# Fitting a minibinder to a PDZ domain

A tyrosine sits in a loop of our target, a PDZ domain-containing protein from Panagrolaimus. The starting design, a 69-residue minibinder, gathers side chains around this ring and pairs its first strand with a target strand.

Target sequence: MTSPSQKPDQSEQLNSDPTKRIVEVELEKNESGFGFNITGGTDEPYIPGHNGIFIARIRPDGVAARDGRLREGDRIISVNDHVLSGKTHNEAVEIFKQATGKVRLLIEQDAETIVLSKSLVHPN

Starting design: GREELRRLMREVAEKLRERLGVEVYAALSYYDDPRPPPYYIFIRFGERREYLELTEEEFLKFYEEVMKQ

Predicted complex (target, then binder):
Amino acid sequence: MTSPSQKPDQSEQLNSDPTKRIVEVELEKNESGFGFNITGGTDEPYIPGHNGIFIARIRPDGVAARDGRLREGDRIISVNDHVLSGKTHNEAVEIFKQATGKVRLLIEQDAETIVLSKSLVHPN
Amino acid sequence: GREELRRLMREVAEKLRERLGVEVYAALSYYDDPRPPPYYIFIRFGERREYLELTEEEFLKFYEEVMKQ
């Protein structure tokens, strides 16, 4: 008779699912934009070793703050299905500027915290 | 130019990391807002609650202050 509670459960180590932090948020710009900044890009990394586009500040009186779903530290994966991976900072800015009306944002929630908690440094 | 500004940003971040013993990030930060200026230098210290947002002029003054001993 064996006691399985005495052994490490390797299935739990393999089943962390980051996709539960990926959400789609739809916002409509006003005359002052979305009310958040973007940082990052391949030429301007926000976090060393990581080239993603992050929200570092959300203005309290803007559209994003009123909506309430975005948080400082979120990563923006795509804007109206334009993927931001591999983009320079200015290329990402241009994608945002060209987006008009209701804009769909694919967001990895709290990505900054996850990136900073990892022990590995990724070379660029 | 922009490449020189990036160099100064990296230097400030390195100096502050050494002096303060916390992680420091300096990055260009754009708001999707048509009003000037379209960007700031964003400096984050340790946890996300501690920030500076500086115009380029303010950043250059900050750089000089940081590089003093």

All structures and binding effects here are computed, not measured in a lab. Each variant builds on the running best, and its changes carry forward only if predicted binding improves.

## 1. Ala27Ser

Against this target, Ala27Ser is predicted to bind about as well as the starting design. Alanine on the binder's first strand rests against that loop tyrosine, Tyr46, while serine only grazes it and the target's Thr39. The hydroxyl seems to add nothing, and alanine stays.

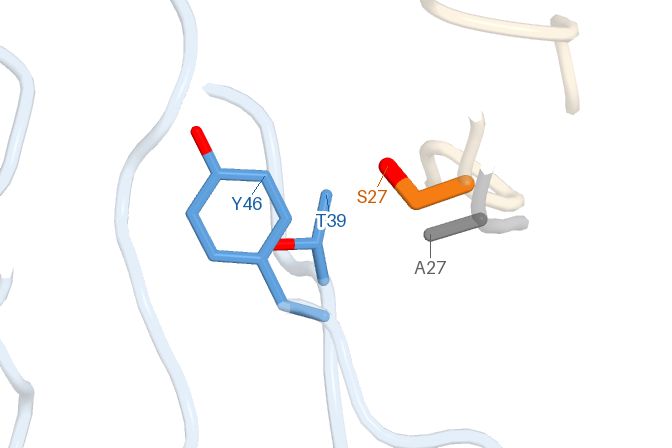
Ala27Ser, with the old side chain in gray, the new one in orange, and target residues Thr39 and Tyr46 in blue. These views use one predicted model apiece and draw its polar contacts as dashes; the text counts only contacts that most of the models share.

## 2. Phe42Val

Given Phe42Val, the binder is predicted to bind worse. Phenylalanine on its second strand lies against the target's Tyr46 and Ala56, whereas valine makes no lasting contact. Both are hydrophobic, so the difference is probably reach.

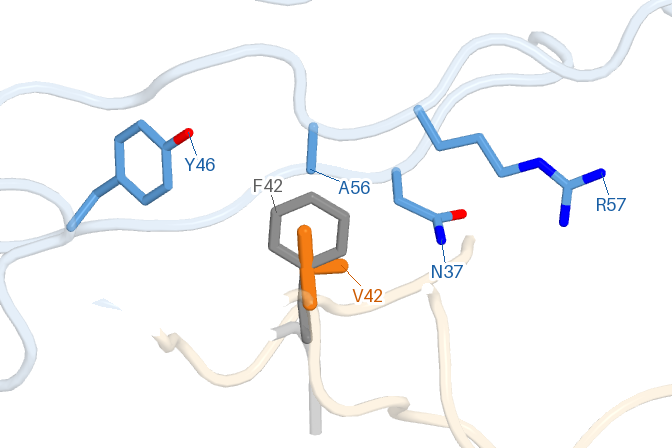
Phe42Val with target residues Asn37, Tyr46, Ala56 and Arg57.

## 3. Tyr51Arg

In a word, the prediction for Tyr51Arg is worse. Tyrosine on the binder's third strand leans on the target's Arg57. Arginine instead forms salt bridges with target Glu72 and Glu112 and hydrogen-bonds to the backbone of Ala56. These links apparently cannot replace a ring against Arg57.

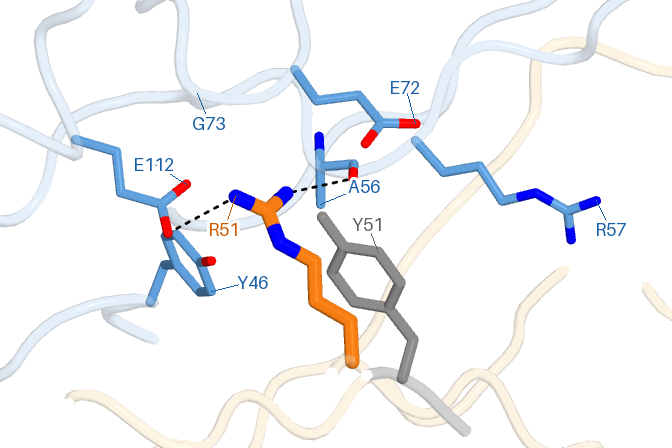
Tyr51Arg with target residues including Ala56, Arg57, Glu72 and Glu112.

## 4. Asp33Tyr and Phe42Val

Between the running best and the Asp33Tyr, Phe42Val variant, the predicted winner is the running best, by far. The binder's loop residue Asp33 normally touches target Ser32 and pairs with Arg59. The variant cannot be placed reliably, and although Phe42Val is unfavorable alone, the effect of Asp33Tyr alone is unknown.

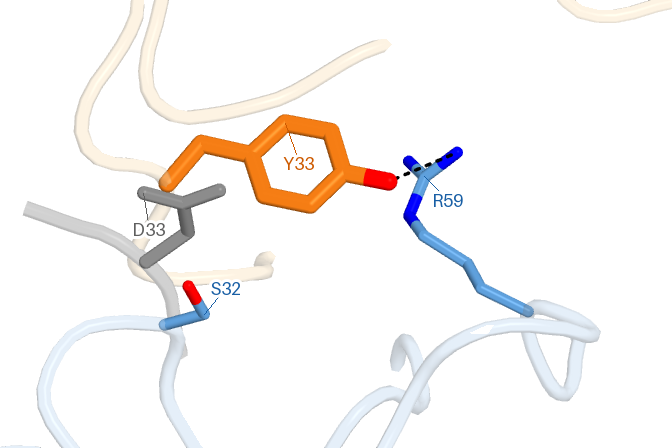
Asp33Tyr with target residues Ser32 and Arg59.

## 5. Arg44Glu

As a variant of the running best, Arg44Glu is a weaker predicted binder. Arginine on the second strand forms a salt bridge with the target's Glu112. Glutamate gains a hydrogen bond to target Tyr46 but puts negative charge beside Glu112, and repulsion probably outweighs the gain.

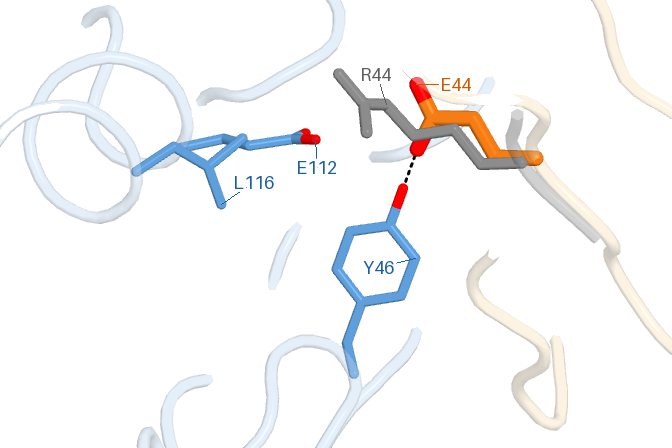
Arg44Glu with target residues Tyr46, Glu112 and Leu116.

## 6. Tyr25Leu and Tyr30Ala

The variant with Tyr25Leu and Tyr30Ala is predicted to bind better, and becomes the running best. Both changes trim the first strand. Leu25 keeps contact with target Tyr46 but lets go of Ile47 and Pro48. Ala30 retains the backbone hydrogen bond to target Ile38 and still touches Val93.

The binder's Asp32 also gains contacts with target Gly33, Phe34 and Phe96. Less bulk may let its loop settle closer, though neither change can take the credit alone.

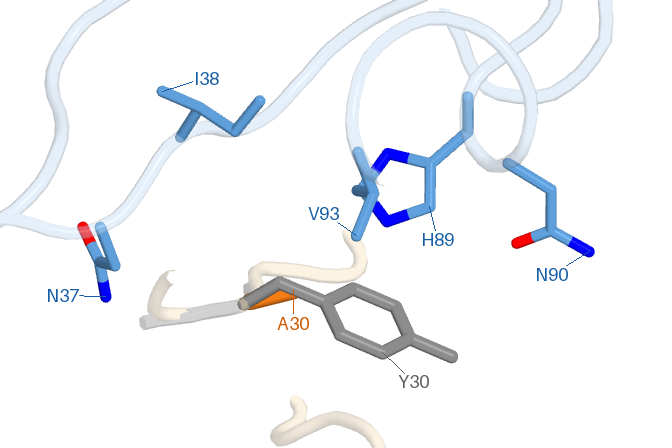
Tyr30Ala with target residues including Ile38, His89 and Val93.

## 7. Ala30Ser and Glu53Ala

With Ala30Ser and Glu53Ala, the binder is expected to bind far worse. Ser30 keeps the backbone pairing but trades contact with target Val93 for a hydrogen bond to His89. On the binder's third strand, Ala53 loses glutamate's hydrogen bond to target Asn37 and salt bridge with Arg57. Either change could be responsible.

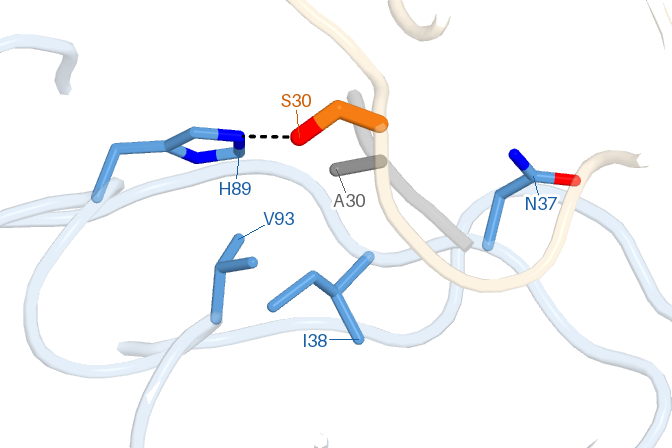
Ala30Ser with target residues Asn37, Ile38, His89 and Val93.

## 8. Ser29Pro and Ala30Phe

The computed verdict on Ser29Pro with Ala30Phe is far worse. Phe30 reaches the target's Ile38, Val93 and Lys97, but Pro29 loses serine's hydrogen bond to target Asn37. The binder's Asp32 and Glu53 lose hydrogen bonds too. Proline may distort the strand, or the large ring may displace it.

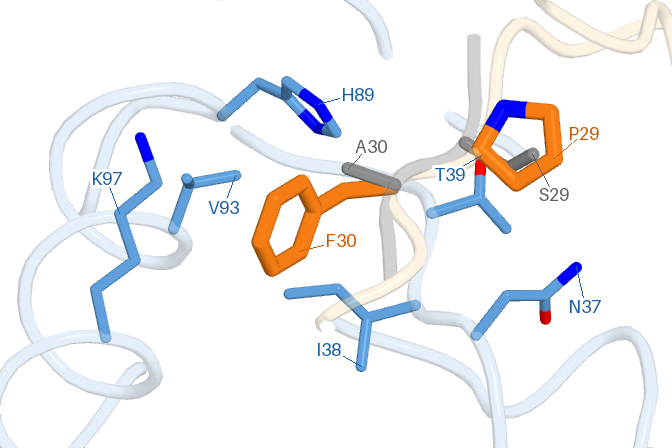
Ser29Pro and Ala30Phe with target residues including Asn37, Ile38, Val93 and Lys97.

## 9. Ala27Leu and Glu53His

Of the running best and the Ala27Leu, Glu53His variant, the running best is the far better predicted binder. Leucine may crowd the target's Tyr46 where alanine fits, and histidine lacks the negative charge that pairs with target Arg57. Without a dependable model of the complex, both remain guesses.

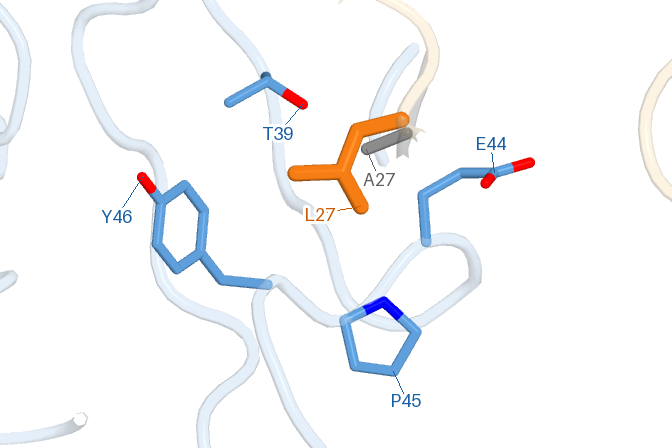
Ala27Leu with target residues Thr39, Glu44, Pro45 and Tyr46.

## 10. Leu28Tyr and Asp32Lys

Together, Leu28Tyr and Asp32Lys make a far weaker predicted binder. In the running best, first-strand Leu28 rests on target Glu44, while Asp32 pairs with target Lys29 and hydrogen-bonds to the Phe34 backbone. Lysine reverses the charge in a pocket that seems suited to a carboxylate, but the variant's placement is uncertain and Tyr28 may share the blame.

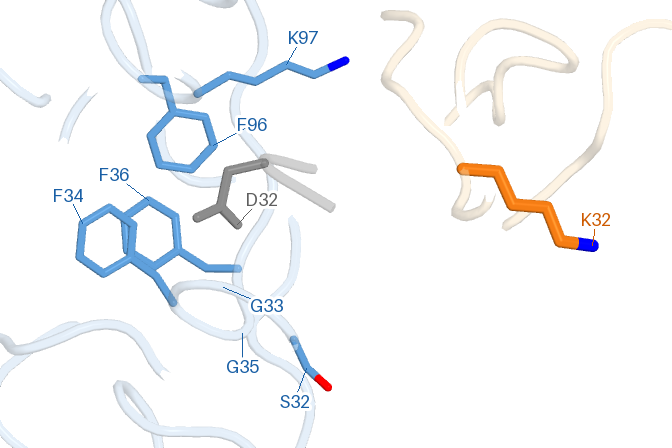
Asp32Lys, with the variant laid onto the earlier design's pose, near target residues including Gly33, Phe34, Phe96 and Lys97.

## 11. Tyr51His

Against the target, Tyr51His is predicted to bind worse than the running best. Histidine still touches target Arg57 but swaps tyrosine's hydrogen bond with it for one to Glu72. Contacts also fade at binder positions 29, 30 and 32, suggesting that the smaller ring seats the binder less well.

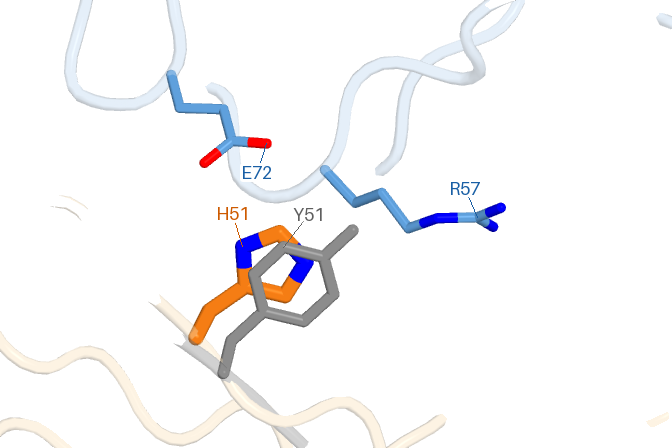
Tyr51His with target residues Arg57 and Glu72.

## 12. Arg44Tyr

Given Arg44Tyr, the binder is expected to bind far worse. No trustworthy arrangement of the complex emerges, but neutral tyrosine cannot keep the salt bridge with target Glu112. Taken with Arg44Glu, this suggests that positive charge matters here.

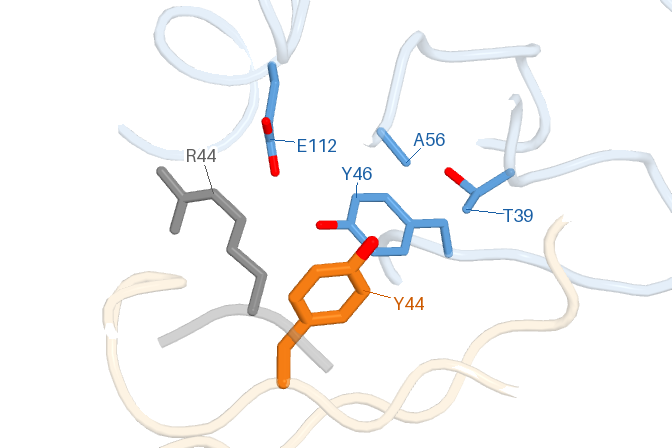
Arg44Tyr with target residues Thr39, Tyr46, Ala56 and Glu112.

## 13. Tyr31Gly

In a word, the prediction for Tyr31Gly is better, making it the running best. Tyrosine in this binder loop lies against target Phe36, Asn37 and Arg59, while glycine makes a backbone hydrogen bond to Asn37.

Elsewhere, the binder's Arg49 gains hydrogen bonds to the target backbone at Ile55 and Ala56, and its Leu25 reaches target Leu116. Glycine's flexibility may permit a fit worth the loss of links from binder Ser29 and Asp33 to target Asn37 and Arg59.

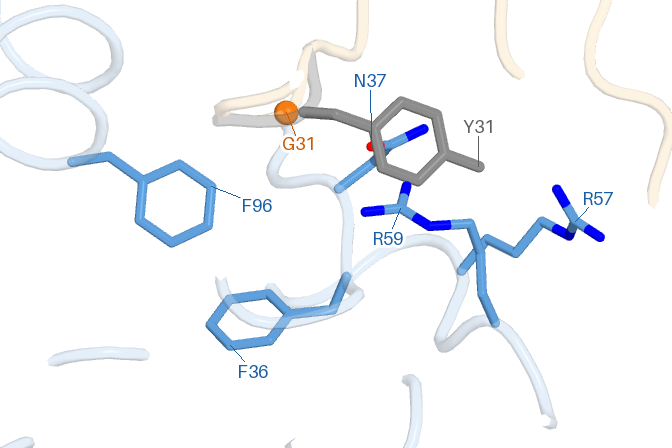
Tyr31Gly with target residues including Phe36, Asn37 and Arg59.

## 14. Ala27Ser

Between the new running best and its Ala27Ser variant, the better predicted binder is the running best. Serine keeps contact with target Tyr46 and adds a hydrogen bond to Thr39, but the binder's Arg49 loses its bonds to the target backbone. A change that was neutral earlier now costs something, perhaps because it disturbs the newer fit.

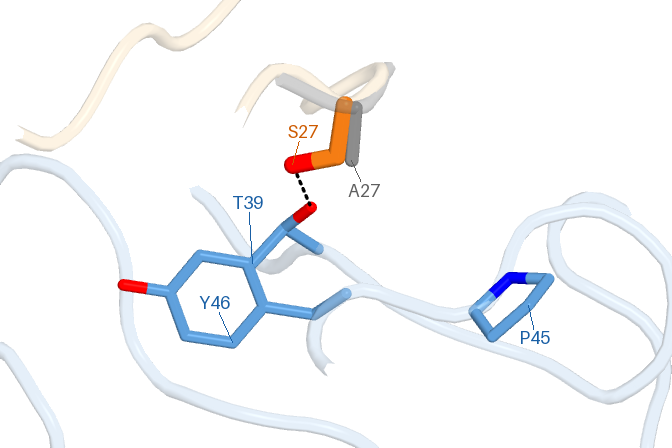
Ala27Ser with target residues Thr39, Pro45 and Tyr46.

## 15. Tyr40Asn

As a variant of the running best, Tyr40Asn is a far weaker predicted binder. Either residue on the second strand only brushes target Asn37, so direct contacts do not explain the drop. The binder's Asp32 loses its salt bridge with target Lys29 and its contact with Phe96 and Lys97, hinting that the ring supports the binder's own shape.

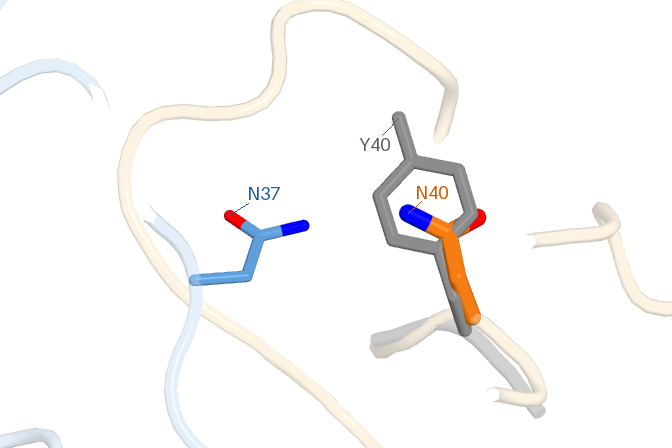
Tyr40Asn with target residue Asn37.

## 16. Glu53Tyr

The Glu53Tyr variant is computed to bind far worse than the running best. Tyrosine still hydrogen-bonds to target Asn37 and touches Arg57, but forms no salt bridge. The binder's Arg49 also loses its hold on the target backbone. The missing charge is a plausible cause, even though binder Asp33 pairs with target Arg59 again.

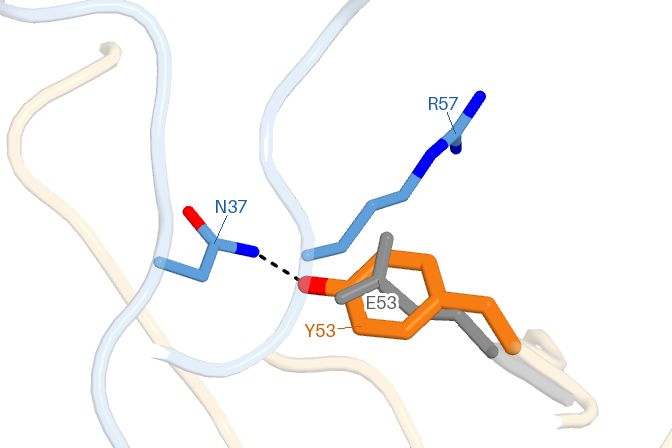
Glu53Tyr, with the old binder laid onto the new pose, near target residues Asn37 and Arg57.

## 17. Ala27Ser and Tyr40Asn

With both Ala27Ser and Tyr40Asn, the binder is predicted to bind far worse. Ser27 again hydrogen-bonds to target Thr39, Asn40 hardly reaches target Asn37, and the binder's Arg49 loses its backbone partners. Each change is unfavorable alone on this running best, and neither rescues the other.

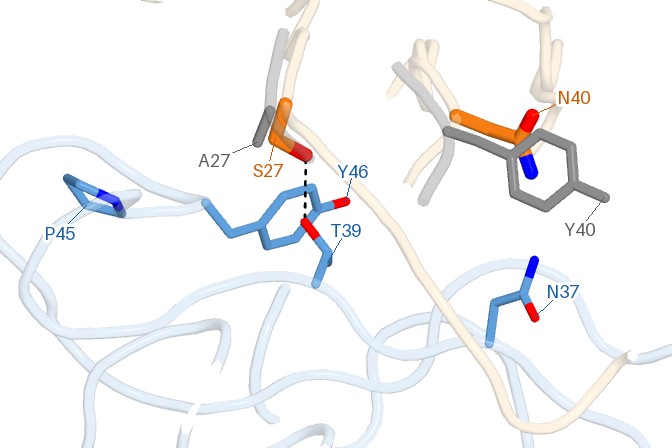
Ala27Ser and Tyr40Asn with target residues Asn37, Thr39, Pro45 and Tyr46.

## What this target wants

The best design overall is variant 13, carrying Tyr25Leu, Tyr30Ala and Tyr31Gly. It is predicted to bind far better than the start, with a confidently modelled interface.

Final design: GREELRRLMREVAEKLRERLGVEVLAALSAGDDPRPPPYYIFIRFGERREYLELTEEEFLKFYEEVMKQ

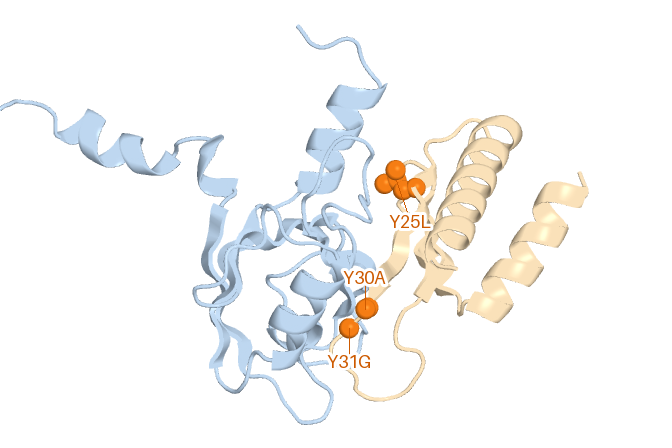
The final complex, with the target in pale blue, the binder in pale orange, and side chains that differ from the start as orange spheres.

The predictions favor a trim first strand that pairs with the target's Ile38, with leucine at binder position 25, alanine at 27 and 30, and glycine just beyond at 31. Elsewhere they favor keeping the binder's rings: Phe42 against target Tyr46 and Ala56, Tyr51 against target Arg57, and Tyr40, possibly as internal support.

They also favor matched charges. The binder's Arg44 and Arg49 meet target Glu112, and its Arg2 and Arg6 meet target Glu44. Binder Glu53 pairs with target Arg57, and binder Asp32 with target Lys29. Of these, only Arg44 and Glu53 are tested by single changes.

The predictions argue against removing those two charges, shrinking the rings at binder positions 40, 42 and 51, or putting serine at 27. Proline at 29, lysine at 32 and bulkier side chains at 27, 28 or 30 are suspect too, though they are introduced only in paired changes. A new hydrogen bond is a poor guide by itself, since several variants gain one and still fall in predicted binding.